Mutating a nanobody against an RlmN N-terminal domain

The nanobody covers a surface formed by the target's N-terminal strand of loop, a neighboring helix rich in glutamate, and part of a second helix later in the chain. The target is a dual-specificity RNA methyltransferase RlmN N-terminal domain-containing protein from a marine sediment metagenome, and the sequence shown may be just one domain of it.

Target sequence: MIIQKEDIKNFTLNELQEEVKNLGVEKYRATQLFDLLYKKGIEDFREMLSLPASFRGLLQENYYINKIELANLSA

Starting nanobody (VHH, 120 residues): DVQLVESGGGLVQPGGSLRLSCAASGDTSNITAAGWYRQAPGKQRELVATIFSGGITNYADSVKGRFTISRDNAKNTVYLQMNSLRPEDTAVYYCNARVQIGGRTREDYWGQGTLVTVSS

Predicted complex (target, then binder):
């Protein structure tokens, strides 16, 4: 069965807490990840250096970060 | 839509092994997670194992070290190898596939279930 990466921005904070739990990671890491995505606006998991390298690897292998470009808004 | 068909359930003695299969068909292009759940009589359905795109797996504590989830992309199939089976593993086992539709919308698809009975 082919399984695709999911857009990490498809999750609310509460849903993200359950998602990281499914990856075997503690719930508070979801809050850290959420802040990096939305408060700091980091668009590459590899740049999220405040997260453990193992967690960054899990994220990179299973998710992607949808990038909303300004060109998509100018149509 | 996704259709999921489980097979491989049956009656087995304690300490025995079974391998469950879940074949997916239909529009399978947006599956983002697959897994196995089980429901024993009088209990709520519980997660057994999940597999993600990178091959990362998660297991319920009660099955760790005994059960293994795996996939075969060519056969569009997910497996659950169940070893060292116990009477407590008796349940209907359901395959699940999570499908990303778009926005924050996801759908879960379920198979019909396959019965596993662990008894002398």
């Amino acid at each position: 069965m082919i399984i695709q990466k999911e857009d990490i921005k498809n999750f609310t904070l509460n849903e993200l807490q359950e998602e990281v739990k499914n990856l075997g990671v503690e719930k508070y890491r979801a809050t850290q990840l959420f802040d990096l995505l939305y408060k700091k606006g980091i668009e590459d998991f590899r740049e999220m250096l405040s997260l453990p390298a193992s967690f960054r690897g899990l994220l990179q292998e299973n998710y992607y970060i949808n990038k909303i470009e300004l060109a998509n808004l100018s149509a | 839509d996704v259709q999921l068909v489980e097979s491989g359930g049956g009656l087995v003695q304690p300490g025995g092994s079974l391998r469950l299969s879940c074949a997916a068909s239909g529009d399978t292009s947006n599956i983002t997670a697959a897994g196995w759940y089980r429901q024993a009589p009088g209990k709520q359905r519980e997660l057994v194992a999940t597999i993600f795109s990178g091959g990362i797996t998660n297991y319920a504590d009660s099955v760790k070290g005994r059960f293994t989830i795996s996939r075969d992309n060519a056969k569009n199939t997910v497996y659950l190898q169940m070893n060292s089976l116990r009477p407590e593993d008796t349940a209907v086992y359901y395959c699940n596939a999570r499908v990303q539709i778009g926005g924050r919308t996801r759908e879960d698809y379920w198979g019909q279930g396959t019965l596993v009975t662990v008894s002398s």

All structures and effects on binding described here are computed, not measured. Residues are numbered sequentially along each chain, not by an antibody scheme. Mutations are always in the binder, and target residues are marked as such.

In the starting model, CDR1 and part of the framework lie along the target's N terminus. CDR2 reaches from there to target N22, L23, E61 and N62, while CDR3 faces target E6, N10, E15 and E19. Each variant is made from the running best and compared with it, beginning with the starting design.

What does T32V+I56S do to predicted binding?

Result: The pair is computed to be favorable and becomes the running best. In CDR1, V32 gives up threonine's hydrogen bond to target E6 but rests against both target Q4 and E6. In CDR2, S56 trades isoleucine's nonpolar contact with target L23 and L58 for a hydrogen bond to target N62. One site becomes less polar and the other more so, and neither can be credited separately.

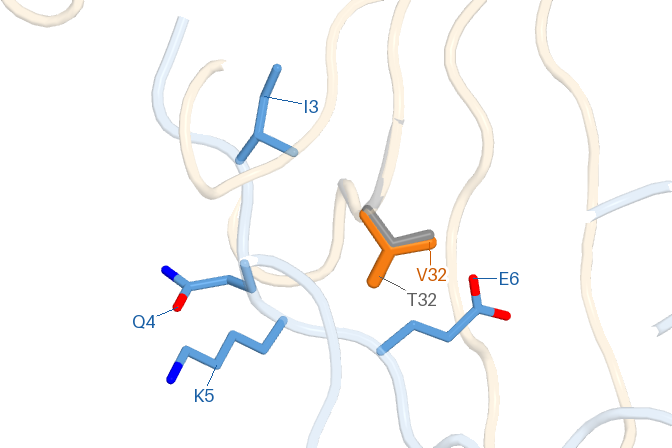
T32V beside target I3, Q4, K5 and E6, with the old side chain in gray, the new one in orange and target residues in blue. Only one of the repeated predictions is pictured each time, with dashes for its possible hydrogen bonds; the text goes by what most predictions agree on, which may be fewer bonds.

How does R106L in CDR3 fare?

Result: It is computed to be strongly unfavorable. R106 forms salt bridges with target E6 and E15, hydrogen-bonds to the backbone of target N10, and lies against target N10 and F11. With leucine there, the binder has no reliable modelled placement. A likely reason is that this acidic patch loses a positive partner and nothing replaces it.

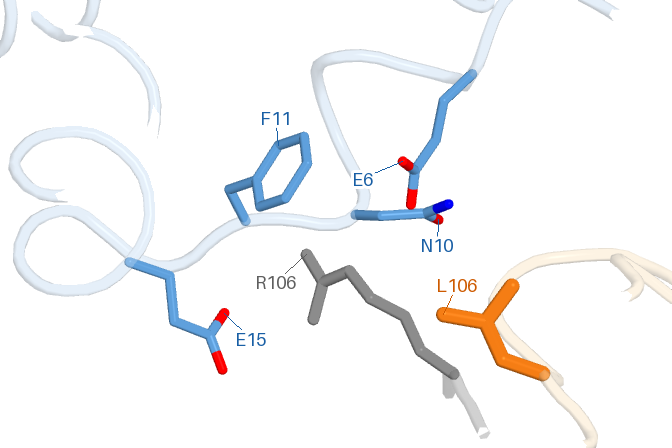
R106L with target E6, N10, F11 and E15.

What comes of A33Q+Q100R+G102S?

Result: The combination is computed to be roughly neutral, so the running best stands. A33 only grazes target I3, whereas Q33 hydrogen-bonds to target E19. R100 makes a salt bridge with target E6 but gives up glutamine's hydrogen bonds to target N10 and the target D7 backbone. Position 102 has no lasting contact as either residue. Binder R98 meanwhile loses its own bridge to target E6, so gains and losses may cancel.

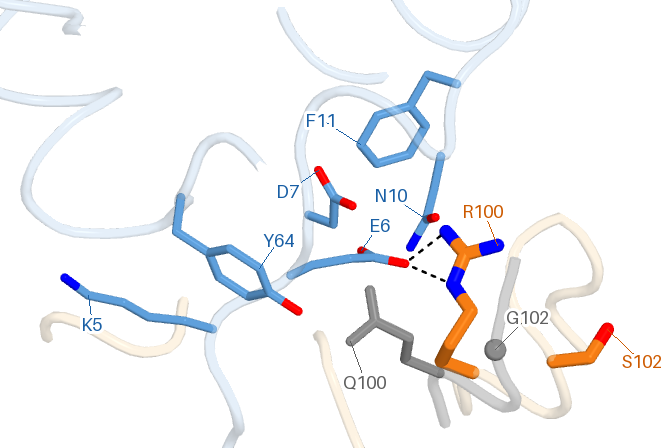
Q100R and G102S, shown with target residues including E6, D7, N10 and F11.

What if A33Q comes with a CDR2 mutation, as A33Q+I51L?

Result: This variant is computed to be unfavorable. Q33 again reaches target E19, and L51 sits against target I3, which isoleucine only brushes. However, binder R98 loses its bridge to target E6, and binder Q100 lets go of target E6 and the D7 backbone. Those CDR3 losses may outweigh the new contacts, though which mutation causes them is unresolved.

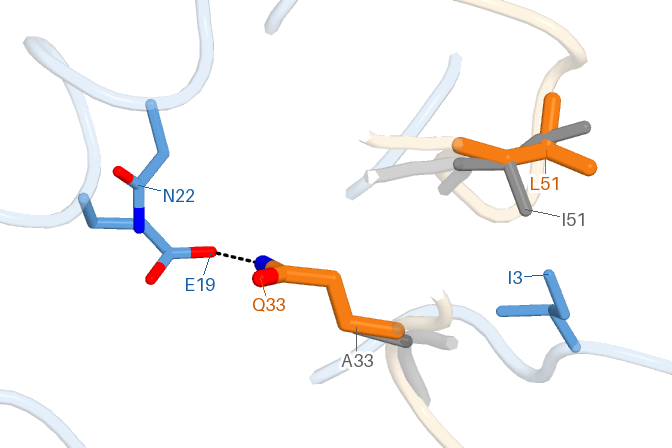
A33Q and I51L with target I3, E19 and N22.

How does the interface take the aromatic side chains of G54Y+Q100Y+R106F?

Result: Together they are computed to be highly unfavorable, and no dependable pose emerges. In the running best, the backbone of G54 hydrogen-bonds to target E61 and N62, Q100 bonds to target D7 and N10, and R106 pairs with target E6 and E15. Uncharged rings cannot replace salt bridges, and a tyrosine may crowd the close approach at position 54. The three effects cannot be separated here.

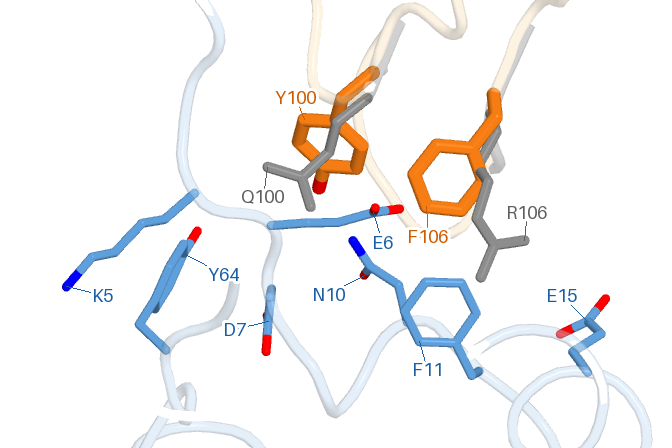
R106F and Q100Y with target residues including E6, D7, N10, F11 and E15.

What is the effect of T28A+S56N+R98K?

Result: The effect is computed to be unfavorable. Position 28 stays at the margin near target I2, and N56 keeps the hydrogen bond that serine makes to target N62. The clearest change is at 98, where arginine bridges target E6 and E19 but lysine holds no steady contact. Lysine keeps the charge without arginine's reach or broad hydrogen-bonding head, making R98K a plausible but unproven cause.

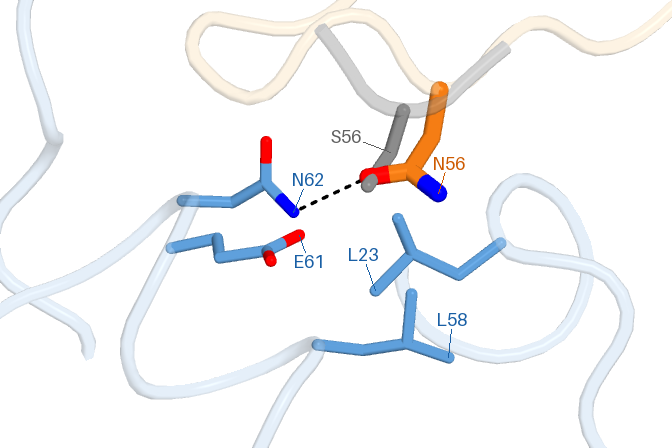
S56N with target L23, L58, E61 and N62.

What happens with V32Y alone?

Result: Tyrosine is computed to be unfavorable here. Valine touches target Q4 and E6, while the ring extends across target E6, F11 and E19 and hydrogen-bonds to that last residue. Elsewhere, binder R98 loses its bridge to target E6 and binder S53 its bond to the target E61 backbone. The larger side chain may win its contacts at its neighbors' expense.

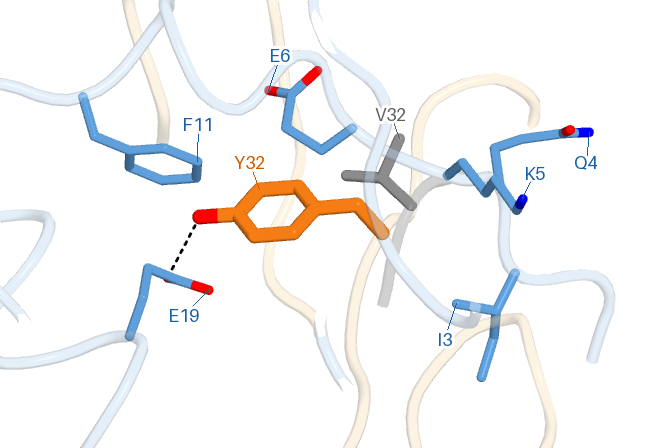
V32Y with target residues including Q4, E6, F11 and E19.

How does A33Q+Q100R+R106L compare with the running best?

Result: It is computed to be favorable, and all three mutations are carried forward alongside T32V+I56S. Q33 hydrogen-bonds to target E19 and N22, which alanine cannot do. R100 now forms salt bridges with both target E6 and E15, the former partners of R106, and L106 leans on target E15.

R106L alone is predicted to be very costly, and A33Q+Q100R gives no clear gain in the variant that keeps R106 and adds G102S. A reasonable inference is that the acidic patch needs an arginine, that either position can supply it, and that a second adds little. A mutation's value can depend on its neighbors.

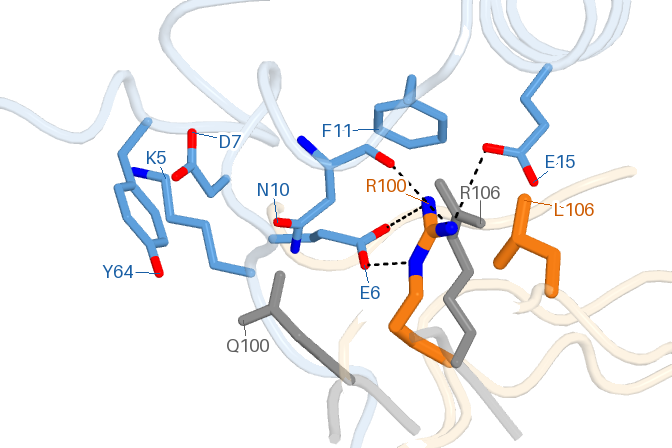
Q100R and R106L with target residues including E6, N10, F11 and E15.

What does V32G, which removes the side chain, do?

Result: Glycine is computed to be favorable and joins the running best. Valine's contact with target E6 disappears, and G32 only skims target I3 and Q4. In CDR2, the S53 backbone gains a hydrogen bond to target N62 and N58 meets target G24, although framework N73 loses a bond to target M1. Position 32's own contacts do not explain the gain. Extra room or backbone freedom may let the surrounding loops settle better.

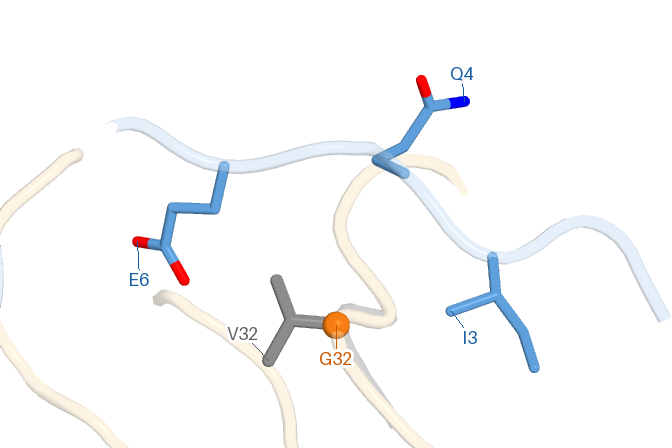
V32G beside target I3, Q4 and E6.

What follows from R98N?

Result: The mutation is computed to be strongly unfavorable. In the present running best, R98 forms its salt bridge with target E18, on the glutamate-rich helix. Asparagine is shorter and neutral, so it probably cannot stand in, and the model no longer settles on a trustworthy complex.

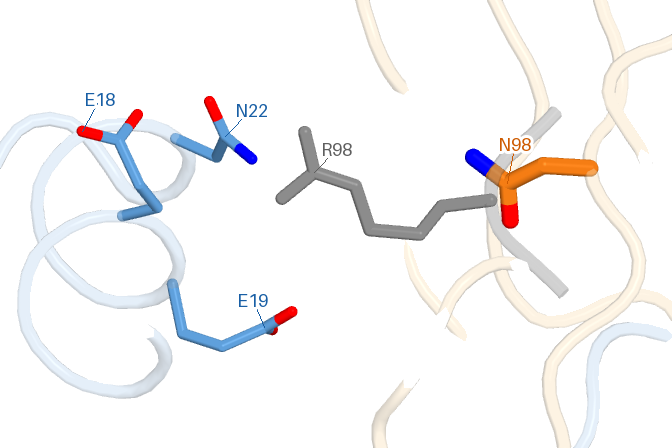
R98N with target E18, E19 and N22.

How does CDR2 respond to T50Y+I51S+F52Y?

Result: This set is computed to be unfavorable by a wide margin, leaving the binder's position uncertain. Beforehand, T50 hydrogen-bonds to the backbone of target N22, I51 lightly touches target I3, and F52 nestles against target N22, L23 and N62. Added bulk at the end of this helix could disturb the fit, as could a small polar residue at 51. No single mutation can be blamed.

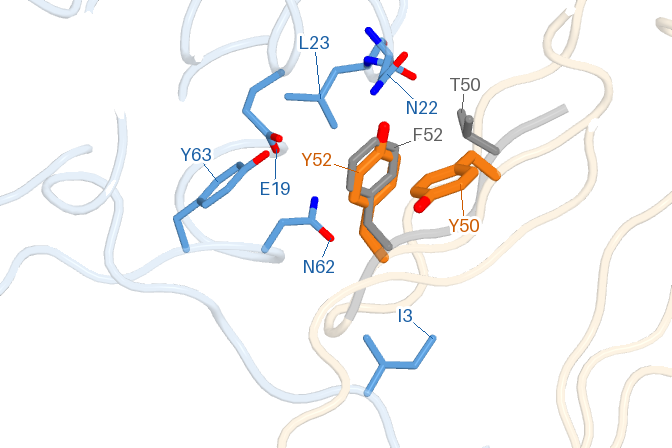
F52Y and T50Y with target residues including N22, L23 and N62.

What about an aromatic residue at 98, with R98Y?

Result: Tyrosine is computed to be very unfavorable, and no convincing pose is found. It is large and can donate a hydrogen bond, but it has no positive charge to pair with target E18. Size alone appears not to substitute for arginine.

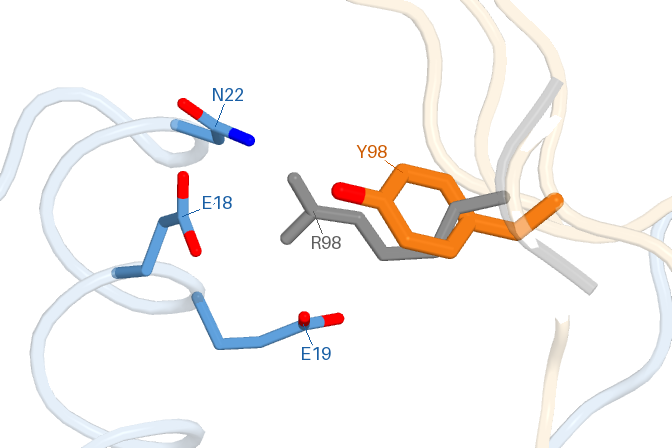
R98Y laid onto the earlier design's pose, with target E18, E19 and N22.

What does the extra methyl group of S56T do?

Result: The change is computed to be about neutral and is not kept. Threonine preserves serine's hydrogen bonds to target E61 and N62 and adds contact with target L58. The shared hydroxyl seems to do the same job in both, while the methyl fits without evident benefit.

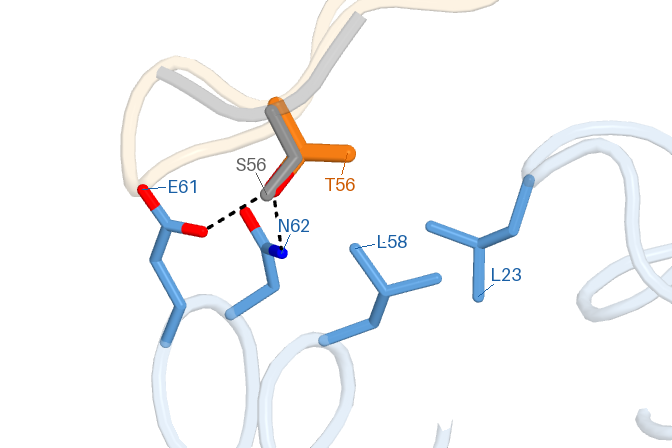
S56T with target L23, L58, E61 and N62.

Where does I51K+G54A leave the design?

Result: The pair is computed to be strongly unfavorable. K51 makes fuller contact with target I3 than isoleucine does, and A54 keeps glycine's backbone bond to target N62 while touching target E61. Binder S53 loses its bond to the target N62 backbone and binder N58 its contact with target G24, but other contacts appear. These shifts do not account for so large a penalty. A charge at a normally inward-facing position, or the loss of glycine in a tight turn, might.

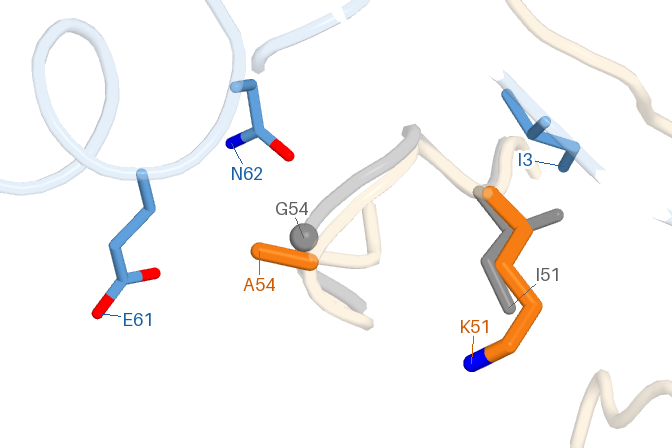
G54A and I51K with target I3, E61 and N62.

How does S53H fare?

Result: Histidine is computed to make little difference, and serine stays. Both residues lie along target I3, Q4 and K5 and keep a backbone bond to target N62. Serine also hydrogen-bonds to the backbone of target N62, whereas histidine bonds to the backbones of target I3 and K5. This looks like an even exchange of polar contacts.

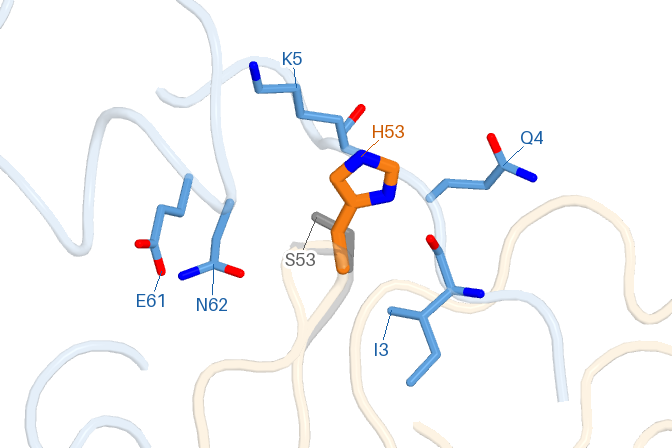
S53H with target I3, Q4, K5, E61 and N62.

What is the outcome of N30S+I31L+R100Q?

Result: The variant is computed to be highly unfavorable and cannot be placed with confidence. N30 is peripheral, but I31 rests on target M1 and pairs backbone to backbone with target Q4. R100Q removes the salt bridges to target E6 and E15 while position 106 is still leucine. That recreates the Q100 and L106 pairing of the lone R106L variant and could explain the result, though the CDR1 mutations may contribute.

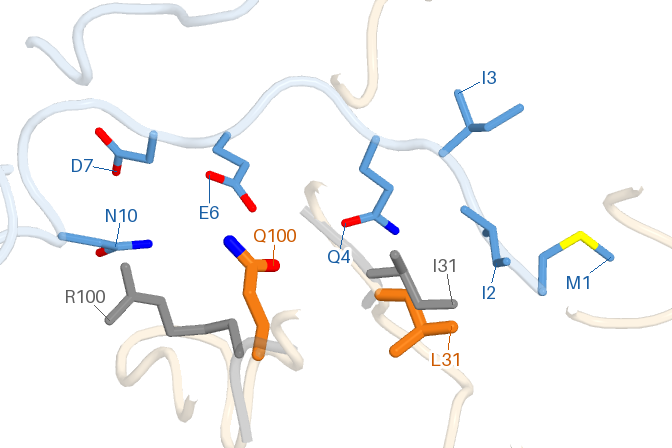
R100Q and I31L with target residues including M1, Q4, E6 and N10.

What does a nonpolar residue do at 98, in R98L?

Result: Leucine is computed to be strongly unfavorable, again without a reliable pose. It offers target E18 neither a charge nor a side-chain hydrogen bond. Taken with asparagine and tyrosine, it suggests that this position needs a long, positive side chain, and the earlier lysine-containing variant hints that charge alone is insufficient.

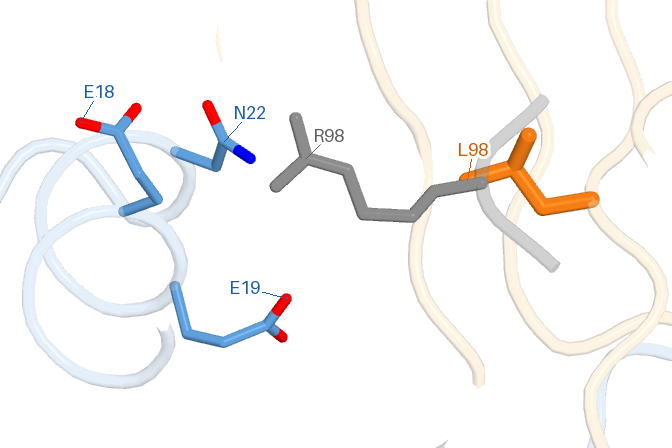
R98L with target E18, E19 and N22.

What does G32L+S56G+L106R do?

Result: The combination is computed to be very unfavorable, and its bound geometry is unresolved. L32 adds bulk where glycine is preferred to valine, and G56 removes the hydroxyl from a residue that bonds to target E61 and N62. R106 replaces a leucine lying on target F11 and E15 and brings another positive charge to the patch served by R100. Any of these may contribute.

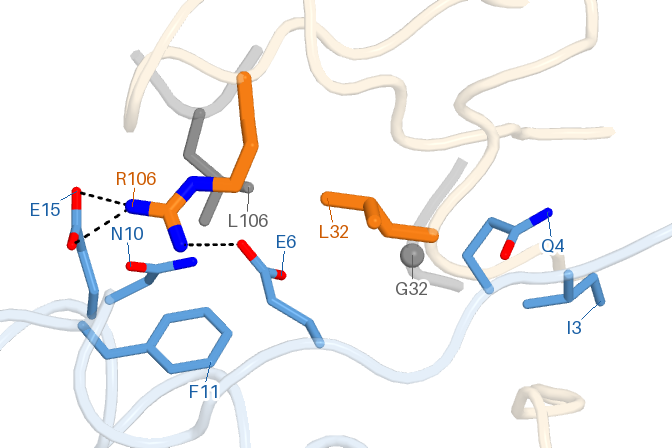
L106R and G32L with target residues including Q4, E6, F11 and E15.

The best design overall is the one reached with V32G. Relative to the start it carries T32G+A33Q+I56S+Q100R+R106L, a set computed to be strongly favorable, and its interface is predicted with confidence.

Final sequence: DVQLVESGGGLVQPGGSLRLSCAASGDTSNIGQAGWYRQAPGKQRELVATIFSGGSTNYADSVKGRFTISRDNAKNTVYLQMNSLRPEDTAVYYCNARVRIGGRTLEDYWGQGTLVTVSS

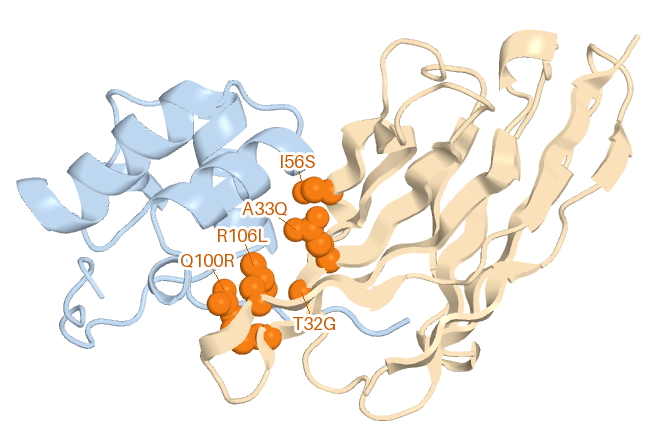
The whole final complex, with the target in pale blue, the binder in pale orange and the side chains that differ from the start as orange spheres.

For this target, the predictions favor well-placed arginines against the acidic surface: binder R98 for target E18, and binder R100 for target E6 and E15. With R100 present, leucine suits position 106, against target F11 and E15. They also favor glycine at 32, and the best design pairs it with a glutamine at 33 that hydrogen-bonds to target E19 and N22.

In CDR2, the favored arrangement keeps T50, F52 and N58 around target N22 and L23, serine or histidine at 53, glycine at 54, and a small hydroxyl side chain at 56 for target E61 and N62. Binder I31 and framework A24, D72, N73, T77 and V78 hold the target's N terminus in the model, although the framework contacts are untested by mutation.

The predictions argue against replacing R98, leaving target E6 and E15 without an arginine, or putting a bulky residue at 32. Less specifically, because those mutations come in groups, they discourage altering positions 50 to 52 and 54.